Mutations in a helical minibinder against Daphnia protein MIX23

Target, MIX23: MAEAEDKSICYDILQFQETLKRMRMLDDKIIYTFNTSMPALMYVLMYVGQQTPSKSSSTNQLLANIYMLSNYSSREQKIKQCIDVLASEVRSLKLEKDSRPDNIQLLKHLRREQTSLRLLQTELGVEEVIKERTMKVFHEHCRNYYKLPDASS

Starting binder, 69 residues: PSLSEVLEAMEKVRRALRDIIDILREEIREVPPGSPEDRTLRAQLDSAQSAYAELEDMRRDVKAEKAAQ

Backbone model:
């Protein structure tokens, strides 16, 4: 395996959880700032989208940038990567436990890793709910305004 | 719609984007450079700055249209 190691955070679950909490609080702040501005954004997109086909490209770019700002999800891929890492570790420890069932240090290590895996699986579920909720907020504000002007064929 | 109403809406979105850019810049100062968090925040900042630039281009066009009336 010739890949650069960027998996050290997977083994510091408490620090990883703290980082996720901080970034999610930031996401909340961004969404709050935009929530009252979304009707104005849709009004802008409606007006500009009615102008010419070339300005339809500009409105699509503006919307895409705002969507990416609100729904950036590289964290989800990192959580999935860490789940894979810990699941592989848990499988290895279970095999070792079968050959050394009386090793108390091994049993404690296995329990600790199983707990970390369960916690990461929970964190992935939270991340998916956050992404889905953000998409719902975007869709609720954008649906009536944006689609009406974009029916211009 | 009234061009004045469109300009008011653009100003509201511009202010929100400016606030978000400021929030992102402050958080970037608090995270380790080169970290996954740093990369995510810089991608978000790039998206916010691009949205701001697109909006300013649109605003310029609307202002020119209004002045021609």
């Amino acid at each position: 395996m010739a890949e650069a190691e960027d998996k050290s955070i997977c083994y510091d679950i408490l620090q990883f959880q703290e980082t996720l909490k901080r970034m999610r609080m930031l996401d909340d702040k961004i969404i709050y700032t935009f929530n009252t501005s979304m009707p104005a954004l849709m009004y802008v997109l409606m007006y500009v989208g009615q102008q010419t086909p070339s300005k339809s490209s500009s409105t699509n770019q503006l919307l895409a940038n705002i969507y990416m700002l609100s729904n950036y999800s590289s964290r989800e891929q990192k959580i999935k990567q860490c789940i894979d890492v810990l699941a592989s570790e848990v499988r290895s420890l279970k095999l070792e436990k079968d050959s050394r069932p009386d090793n108390i240090q091994l049993l404690k290590h296995l329990r600790r890793e199983q707990t970390s895996l369960r916690l990461l699986q929970t964190e992935l579920g939270v991340e998916e709910v956050i992404k889905e909720r953000t998409m719902k907020v975007f869709h609720e504000h954008c649906r009536n305004y944006y689609k009406l002007p974009d029916a211009s064929s | 719609p009234s061009l004045s109403e469109v300009l008011e809406a653009m100003e509201k979105v511009r202010r929100a984007l400016r606030d978000i850019i400021d929030i992102l810049r402050e958080e970037i100062r608090e995270v380790p450079p080169g970290s996954p968090e740093d990369r995510t925040l810089r991608a978000q900042l790039d998206s916010a700055q691009s949205a701001y630039a697109e909006l300013e281009d649109m605003r310029r066009d609307v202002k020119a249209e209004k002045a021609a009336q």

The site is largely helical. Binder helix 1 runs from target Y47 and Y43, past A40, F34 and I30, to R22, which forms a salt bridge with binder E27. Helix 2 returns along target Y72, L69, L62 and V48. All structures and binding outcomes here are computed predictions, and none has been measured experimentally. Each round mutates the current lead, initially the starting binder, and mutations carry forward only when they improve on it.

Round 1. The K12Y+E27W variant's predicted affinity is lower than that of the current lead. Binder W27 spreads over target R22, M23, M25 and L26 but gives up the salt bridge to R22, while Y12 keeps target A40 and adds S37. The wider packing apparently does not repay the lost charge pair.

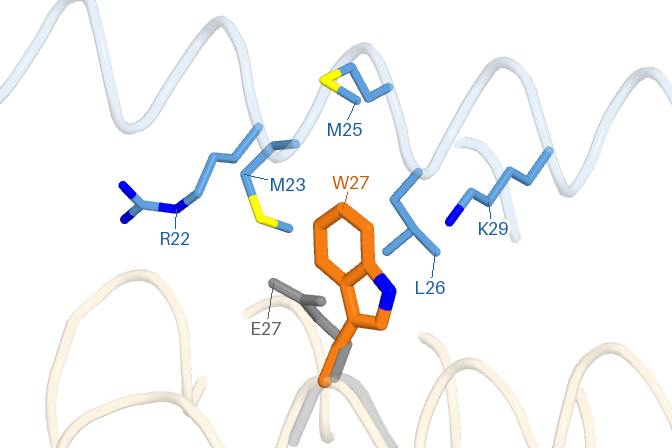
E27W beside target R22, M23, M25 and L26, with the old side chain gray, the new one orange and target residues blue. Throughout, dashed lines are the polar contacts of just the one model drawn; the description keeps to bonds found in a majority of the models.

Round 2. The binder is changed by E54D+L55K, and a large impairment of binding is predicted. The variant cannot be placed reliably on the target. Previously, binder E54 lay against target Q61 and L62, and L55 grazed target V44. Lysine may bring a charge into a nonpolar region, and aspartate may weaken the helix.

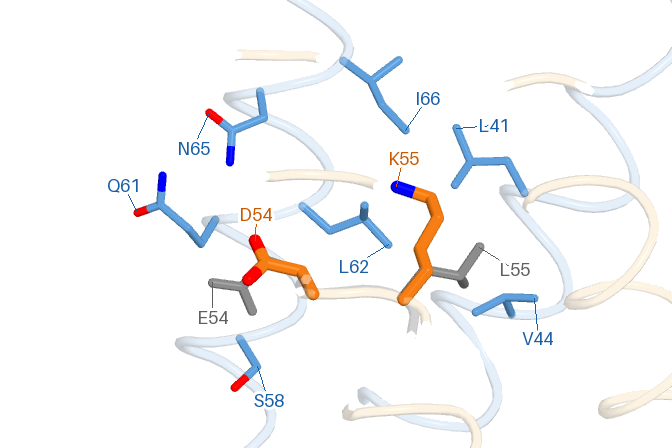
E54D+L55K overlaid on the current lead's pose, near target V44, Q61 and L62.

Round 3. With K12E+V13Y, the target is expected to find the binder a far looser partner. Binder E12 keeps the contact with target A40. V13 sat against target A40 and L41, whereas tyrosine reaches S37, L41 and I66, and binder I20 loses target F34. The ring may be too large, displacing helix 1.

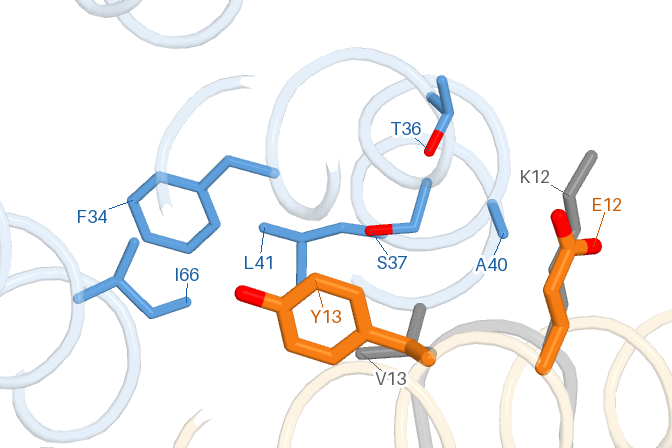
K12E+V13Y with target S37, A40, L41 and I66.

Round 4. Computed affinity for E27Q+A51Y is far lower than for the current lead. Binder Q27 retains target L26 but loses the R22 salt bridge. Y51 presses on target L62, N65 and I66, which alanine only brushed, and binder contacts with target Y47, L69 and S74 drop away. Lost charge and added bulk could both contribute.

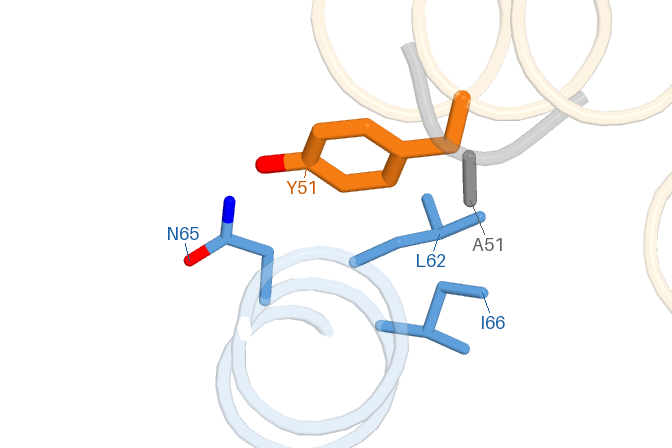
A51Y with target L62, N65 and I66.

Round 5. The mutations K12P+E54I have no net effect on predicted binding. Binder P12 only skims target A40, where lysine packed, while I54 keeps target Q61 and L62 and adds S58. Neither original charge seems essential.

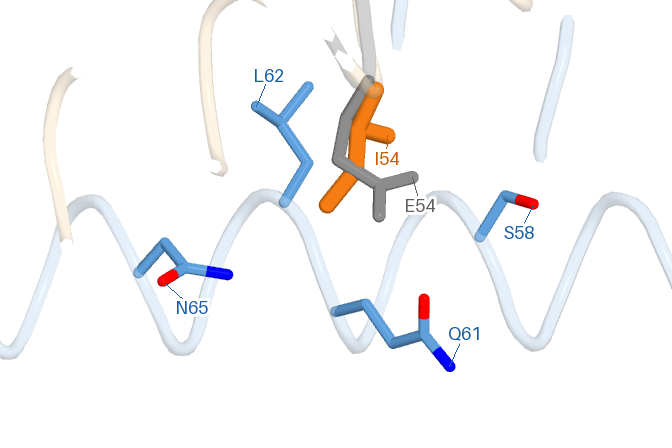
E54I with target S58, Q61 and L62.

Round 6. If K12N+E37R is introduced, the target is predicted to gain a looser partner. Binder N12 adds a hydrogen bond to target S37. Binder E37 rested on target T19 and M23; arginine keeps only M23 and brings a positive charge near target R22. Binder L41 also loses target M23. Repulsion is a plausible cause.

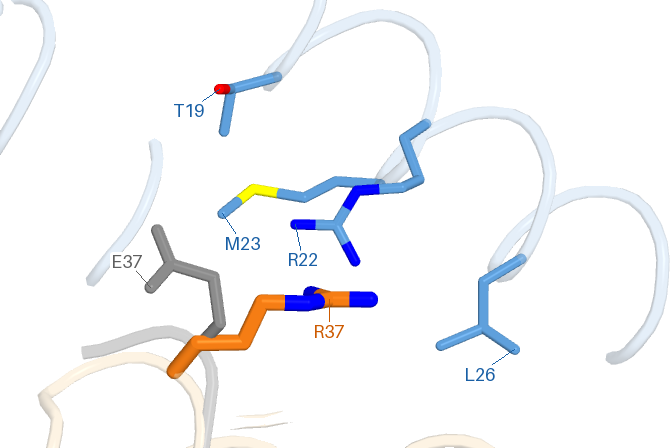
E37R with target T19, R22 and M23.

Round 7. The modelled affinity of E54T+D57S is about the same as the current lead's. Binder T54 exchanges target Q61 for S58 and keeps L62. Position 57 makes no consistent target contact with either side chain, so the interface changes little.

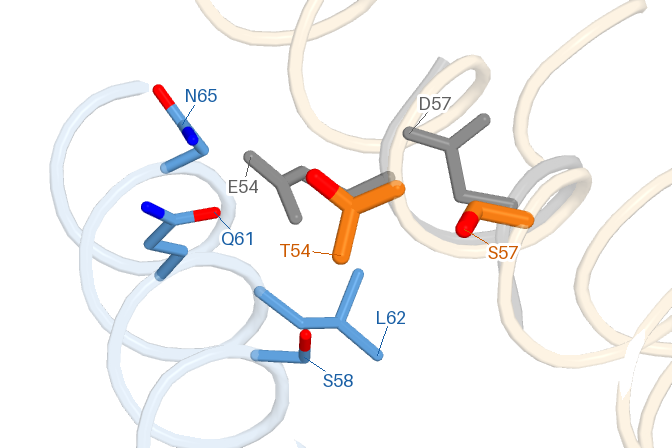
E54T+D57S near target S58, Q61 and L62.

Round 8. The binder receives A9V+Q44M, and predicted binding is severely impaired, leaving no dependable model of the complex. Binder A9 fitted against target A40 and Y43, where a branched valine may lack room. Binder Q44 hydrogen-bonded to the backbone of target L69, which a methionine side chain cannot do. Either mutation could be responsible.

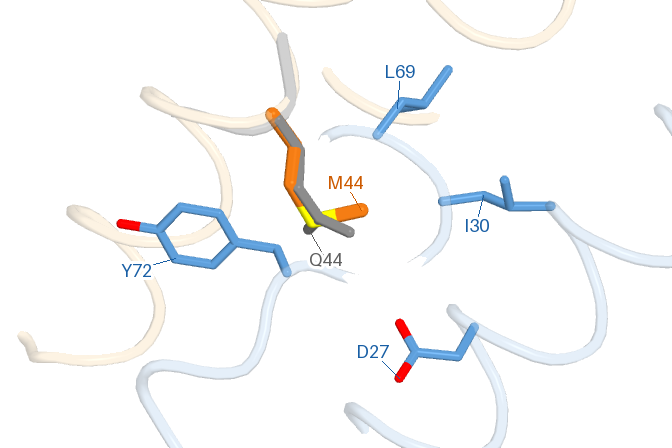
Q44M overlaid on the current lead's pose, near target D27, L69 and Y72.

Round 9. Engineering in Q44R+S47N makes the binder a tighter partner in the prediction. Binder R44 preserves the hydrogen bond to the target L69 backbone and the packing on Y72, and adds a salt bridge to target D27. N47 lies on target L69, as serine did. The new charge pair probably outweighs the nearness of target R75, although neither mutation is tested alone. This variant becomes the current lead.

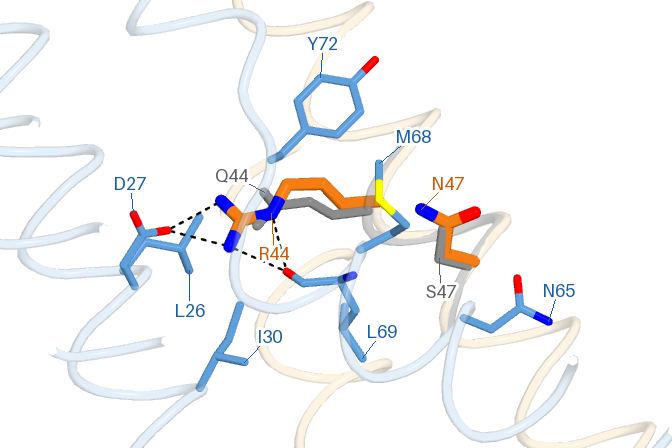
Q44R+S47N with target D27, N65, L69 and Y72.

Round 10. Compared with the new lead, L24F+T40I has lower predicted affinity. Binder F24 extends from target I30 to L26 and L69, but I40 loses threonine's packing on target Y72 and its hydrogen bond to S74. Binder E27 also slips off target M23. Those losses, or crowding by the ring, may outweigh the added contact.

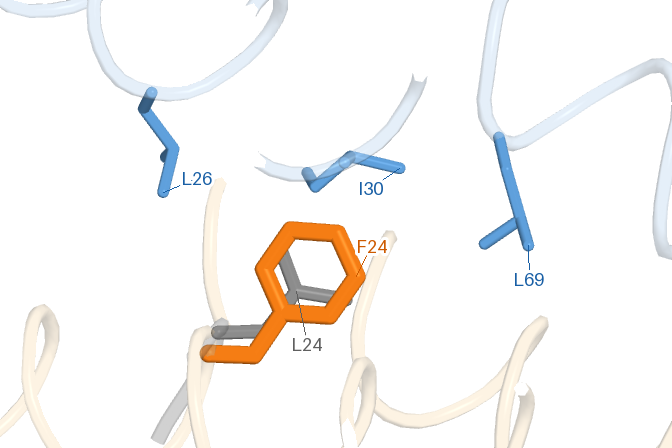
L24F with target L26, I30 and L69.

Round 11. Changing the binder by K12E+E54Y leaves computed binding much as it was. Binder E12 still rests on target A40, and Y54 adds a hydrogen bond to target Q61, while binder E65 loses its bond to target Y47. Tolerance of K12E here points to V13Y as the likelier problem in round 3.

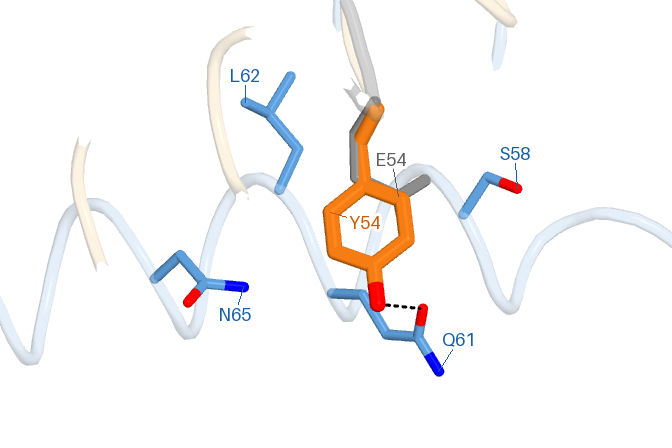
E54Y with target Q61 and L62.

Round 12. With A16S+E54N, the target is expected to find an essentially unchanged partner. Binder S16 hydrogen-bonds to target S37 and the T33 backbone, where alanine made only glancing contact. N54 keeps target L62 but loses Q61. New hydrogen bonds may yield little because they replace bonds to water.

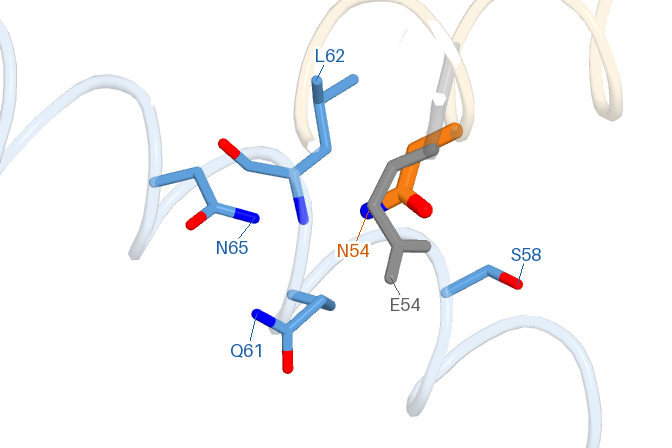
E54N near target Q61 and L62.

Round 13. The I23M+P36D variant's predicted affinity is higher than the current lead's. Both original residues hardly reached the target. Now binder M23 lies against target K29, and D36, early in helix 2, forms a salt bridge with target K78. The flexible methionine and the complementary charge may both help. Both mutations carry forward in the new current lead.

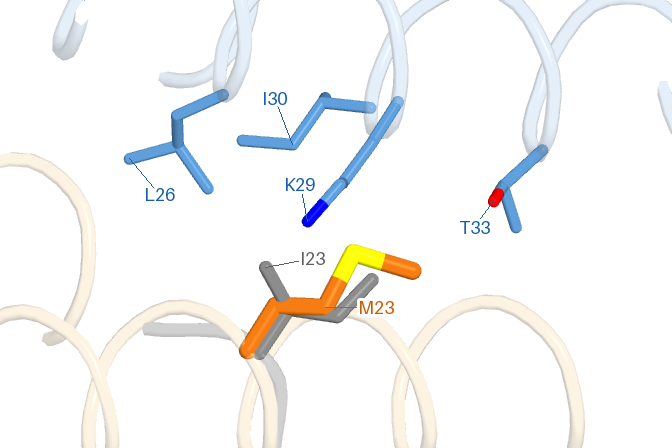
I23M with target L26, K29 and T33.

Round 14. The binder is changed by M10Y+V62S, with no net effect on modelled binding. Binder Y10 covers target V44 as methionine did, and S62 remains marginal. Binder P1 and V6 gain contacts, while L3 loses target Y47 and both L17 and I20 lose target F34. These shifts may cancel.

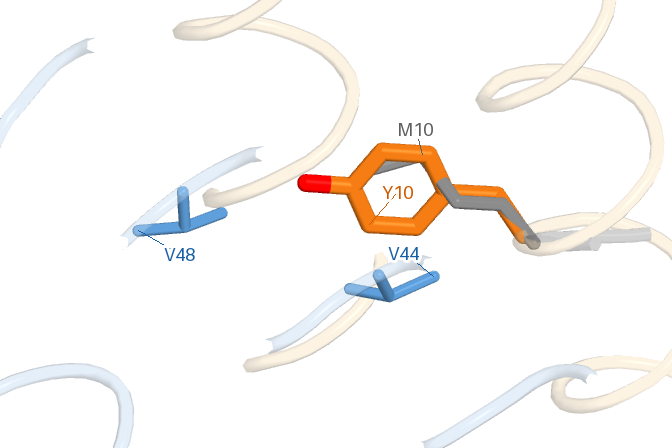
M10Y with target V44 and V48.

Round 15. If E27R+V31I is built in, the binder is predicted to be a looser partner. Binder R27 replaces the salt bridge to target R22 with a close approach of like charges, and I31, in the loop, loses a faint contact with target M23. Binder E37, T40 and L41 each shed packing too. As in rounds 1 and 4, losing the acid at position 27 is a likely cost.

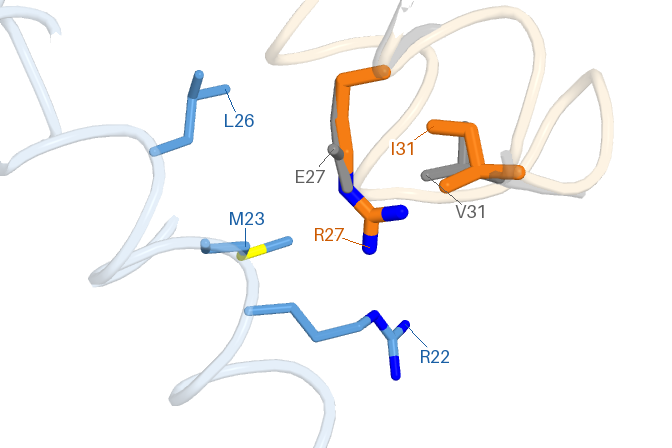
E27R+V31I near target R22, M23 and L26.

Round 16. Computed affinity for T40S+E54I roughly matches that of the current lead. Binder S40 loses target Y72 and just reaches S74, while I54 again adds target S58. Since E54I also appeared neutral in round 5, packing from position 40 onto Y72 seems dispensable in this lead.

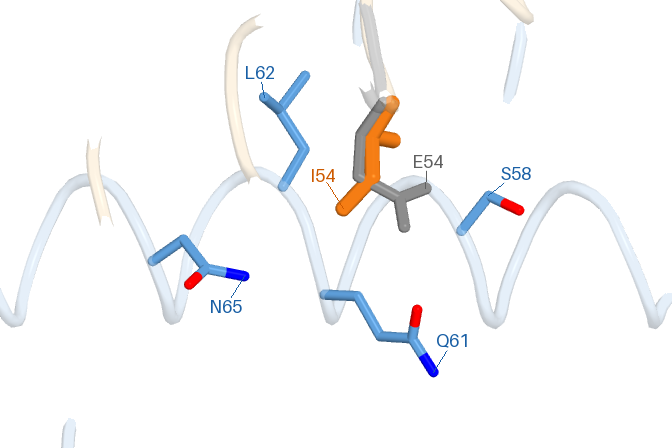
E54I beside target S58, Q61, L62 and N65.

Round 17. The mutations K12L+A48M impair predicted binding. Binder L12 keeps target A40 but loses S37 and a hydrogen bond to the T36 backbone. M48 reaches target I66, whereas alanine grazed L69, and binder R44 loses its hold on target L69 and Y72. Because position 12 tolerates other changes, bulk at 48 disturbing helix 2 is the likelier explanation.

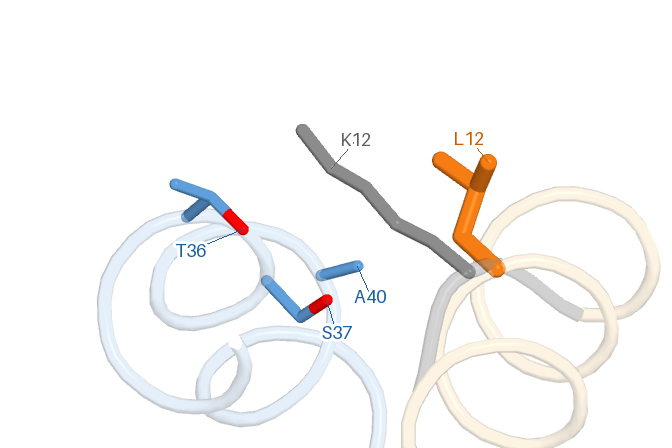
K12L with target T36, S37 and A40.

Round 18. Given L3I+N47Y, the binder is expected to remain about as tight a partner. Binder I3 has less contact with target Y47 than leucine had, and binder E65 loses its hydrogen bond there. The new tyrosine trades target N65 for M68 while keeping L69. Added packing by binder P1, V6 and I20 may offset the losses.

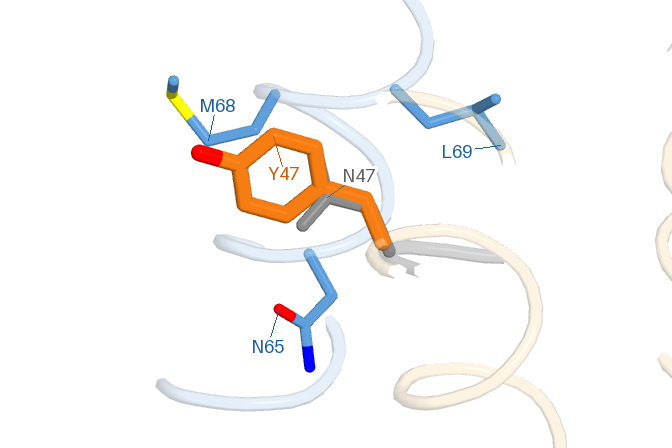
N47Y with target N65, M68 and L69.

Round 19. The D61E+E65L variant's predicted affinity is about equal to the current lead's. The longer binder E61 settles against target T52 and K55, while L65 forfeits the hydrogen bond to target Y47. That bond appears either minor or compensated.

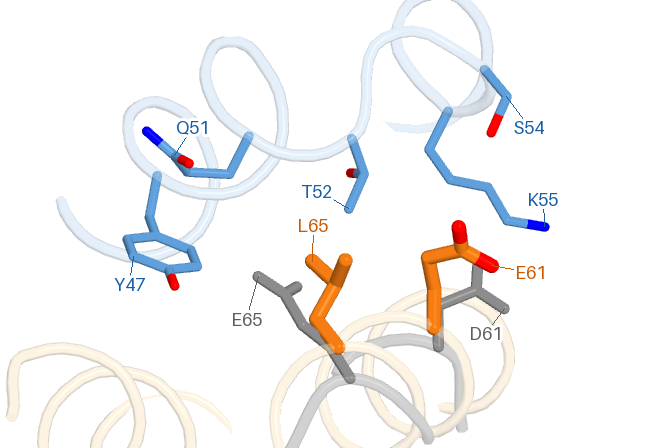
D61E+E65L near target Y47, Q51, T52 and K55.

The best design overall comes from round 13. It carries I23M+P36D+Q44R+S47N, has a confidently modelled interface, and is predicted to bind far better than the starting binder.

Final binder: PSLSEVLEAMEKVRRALRDIIDMLREEIREVPPGSDEDRTLRARLDNAQSAYAELEDMRRDVKAEKAAQ

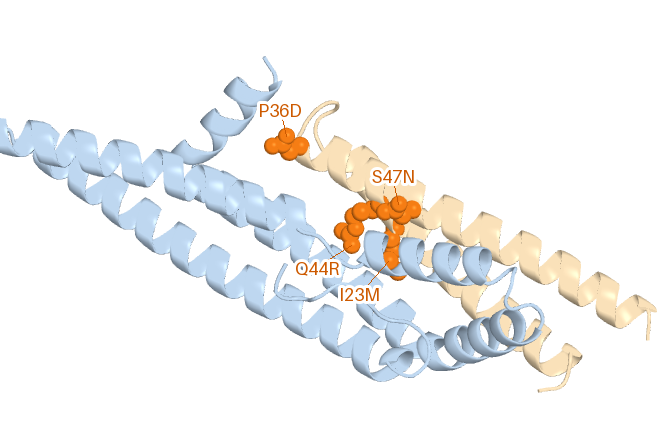
The final complex, with the target pale blue, the binder pale orange and the side chains of I23M+P36D+Q44R+S47N as orange spheres.

Against MIX23, the predictions favor a nonpolar binding face supported by complementary charges. On helix 1, binder L3 and V6 cover target Y47; A9, M10 and V13 meet target A40, L41 and V44; and L17, I20 and L24 meet target I30 and F34. On helix 2, binder M58 sits among target V48, S58, T59 and L62.

The favored charges are an acid at binder 27 for target R22, an acid at 36 for target K78, and arginine at 44 for target D27 and the L69 backbone. Binder D36 arrives together with M23, and R44 with N47, so each predicted gain belongs to a pair. Binder positions 12 and 54 accept varied side chains, and extra contacts at 54 bring no evident benefit.

The predictions disfavor positive charge at binder 27 or 37, near target R22. They also suggest avoiding larger side chains at 9, 13, 24, 48 and 51, lysine at 55, and nonpolar replacements at 40 and 44, though each caution is inferred from paired mutations.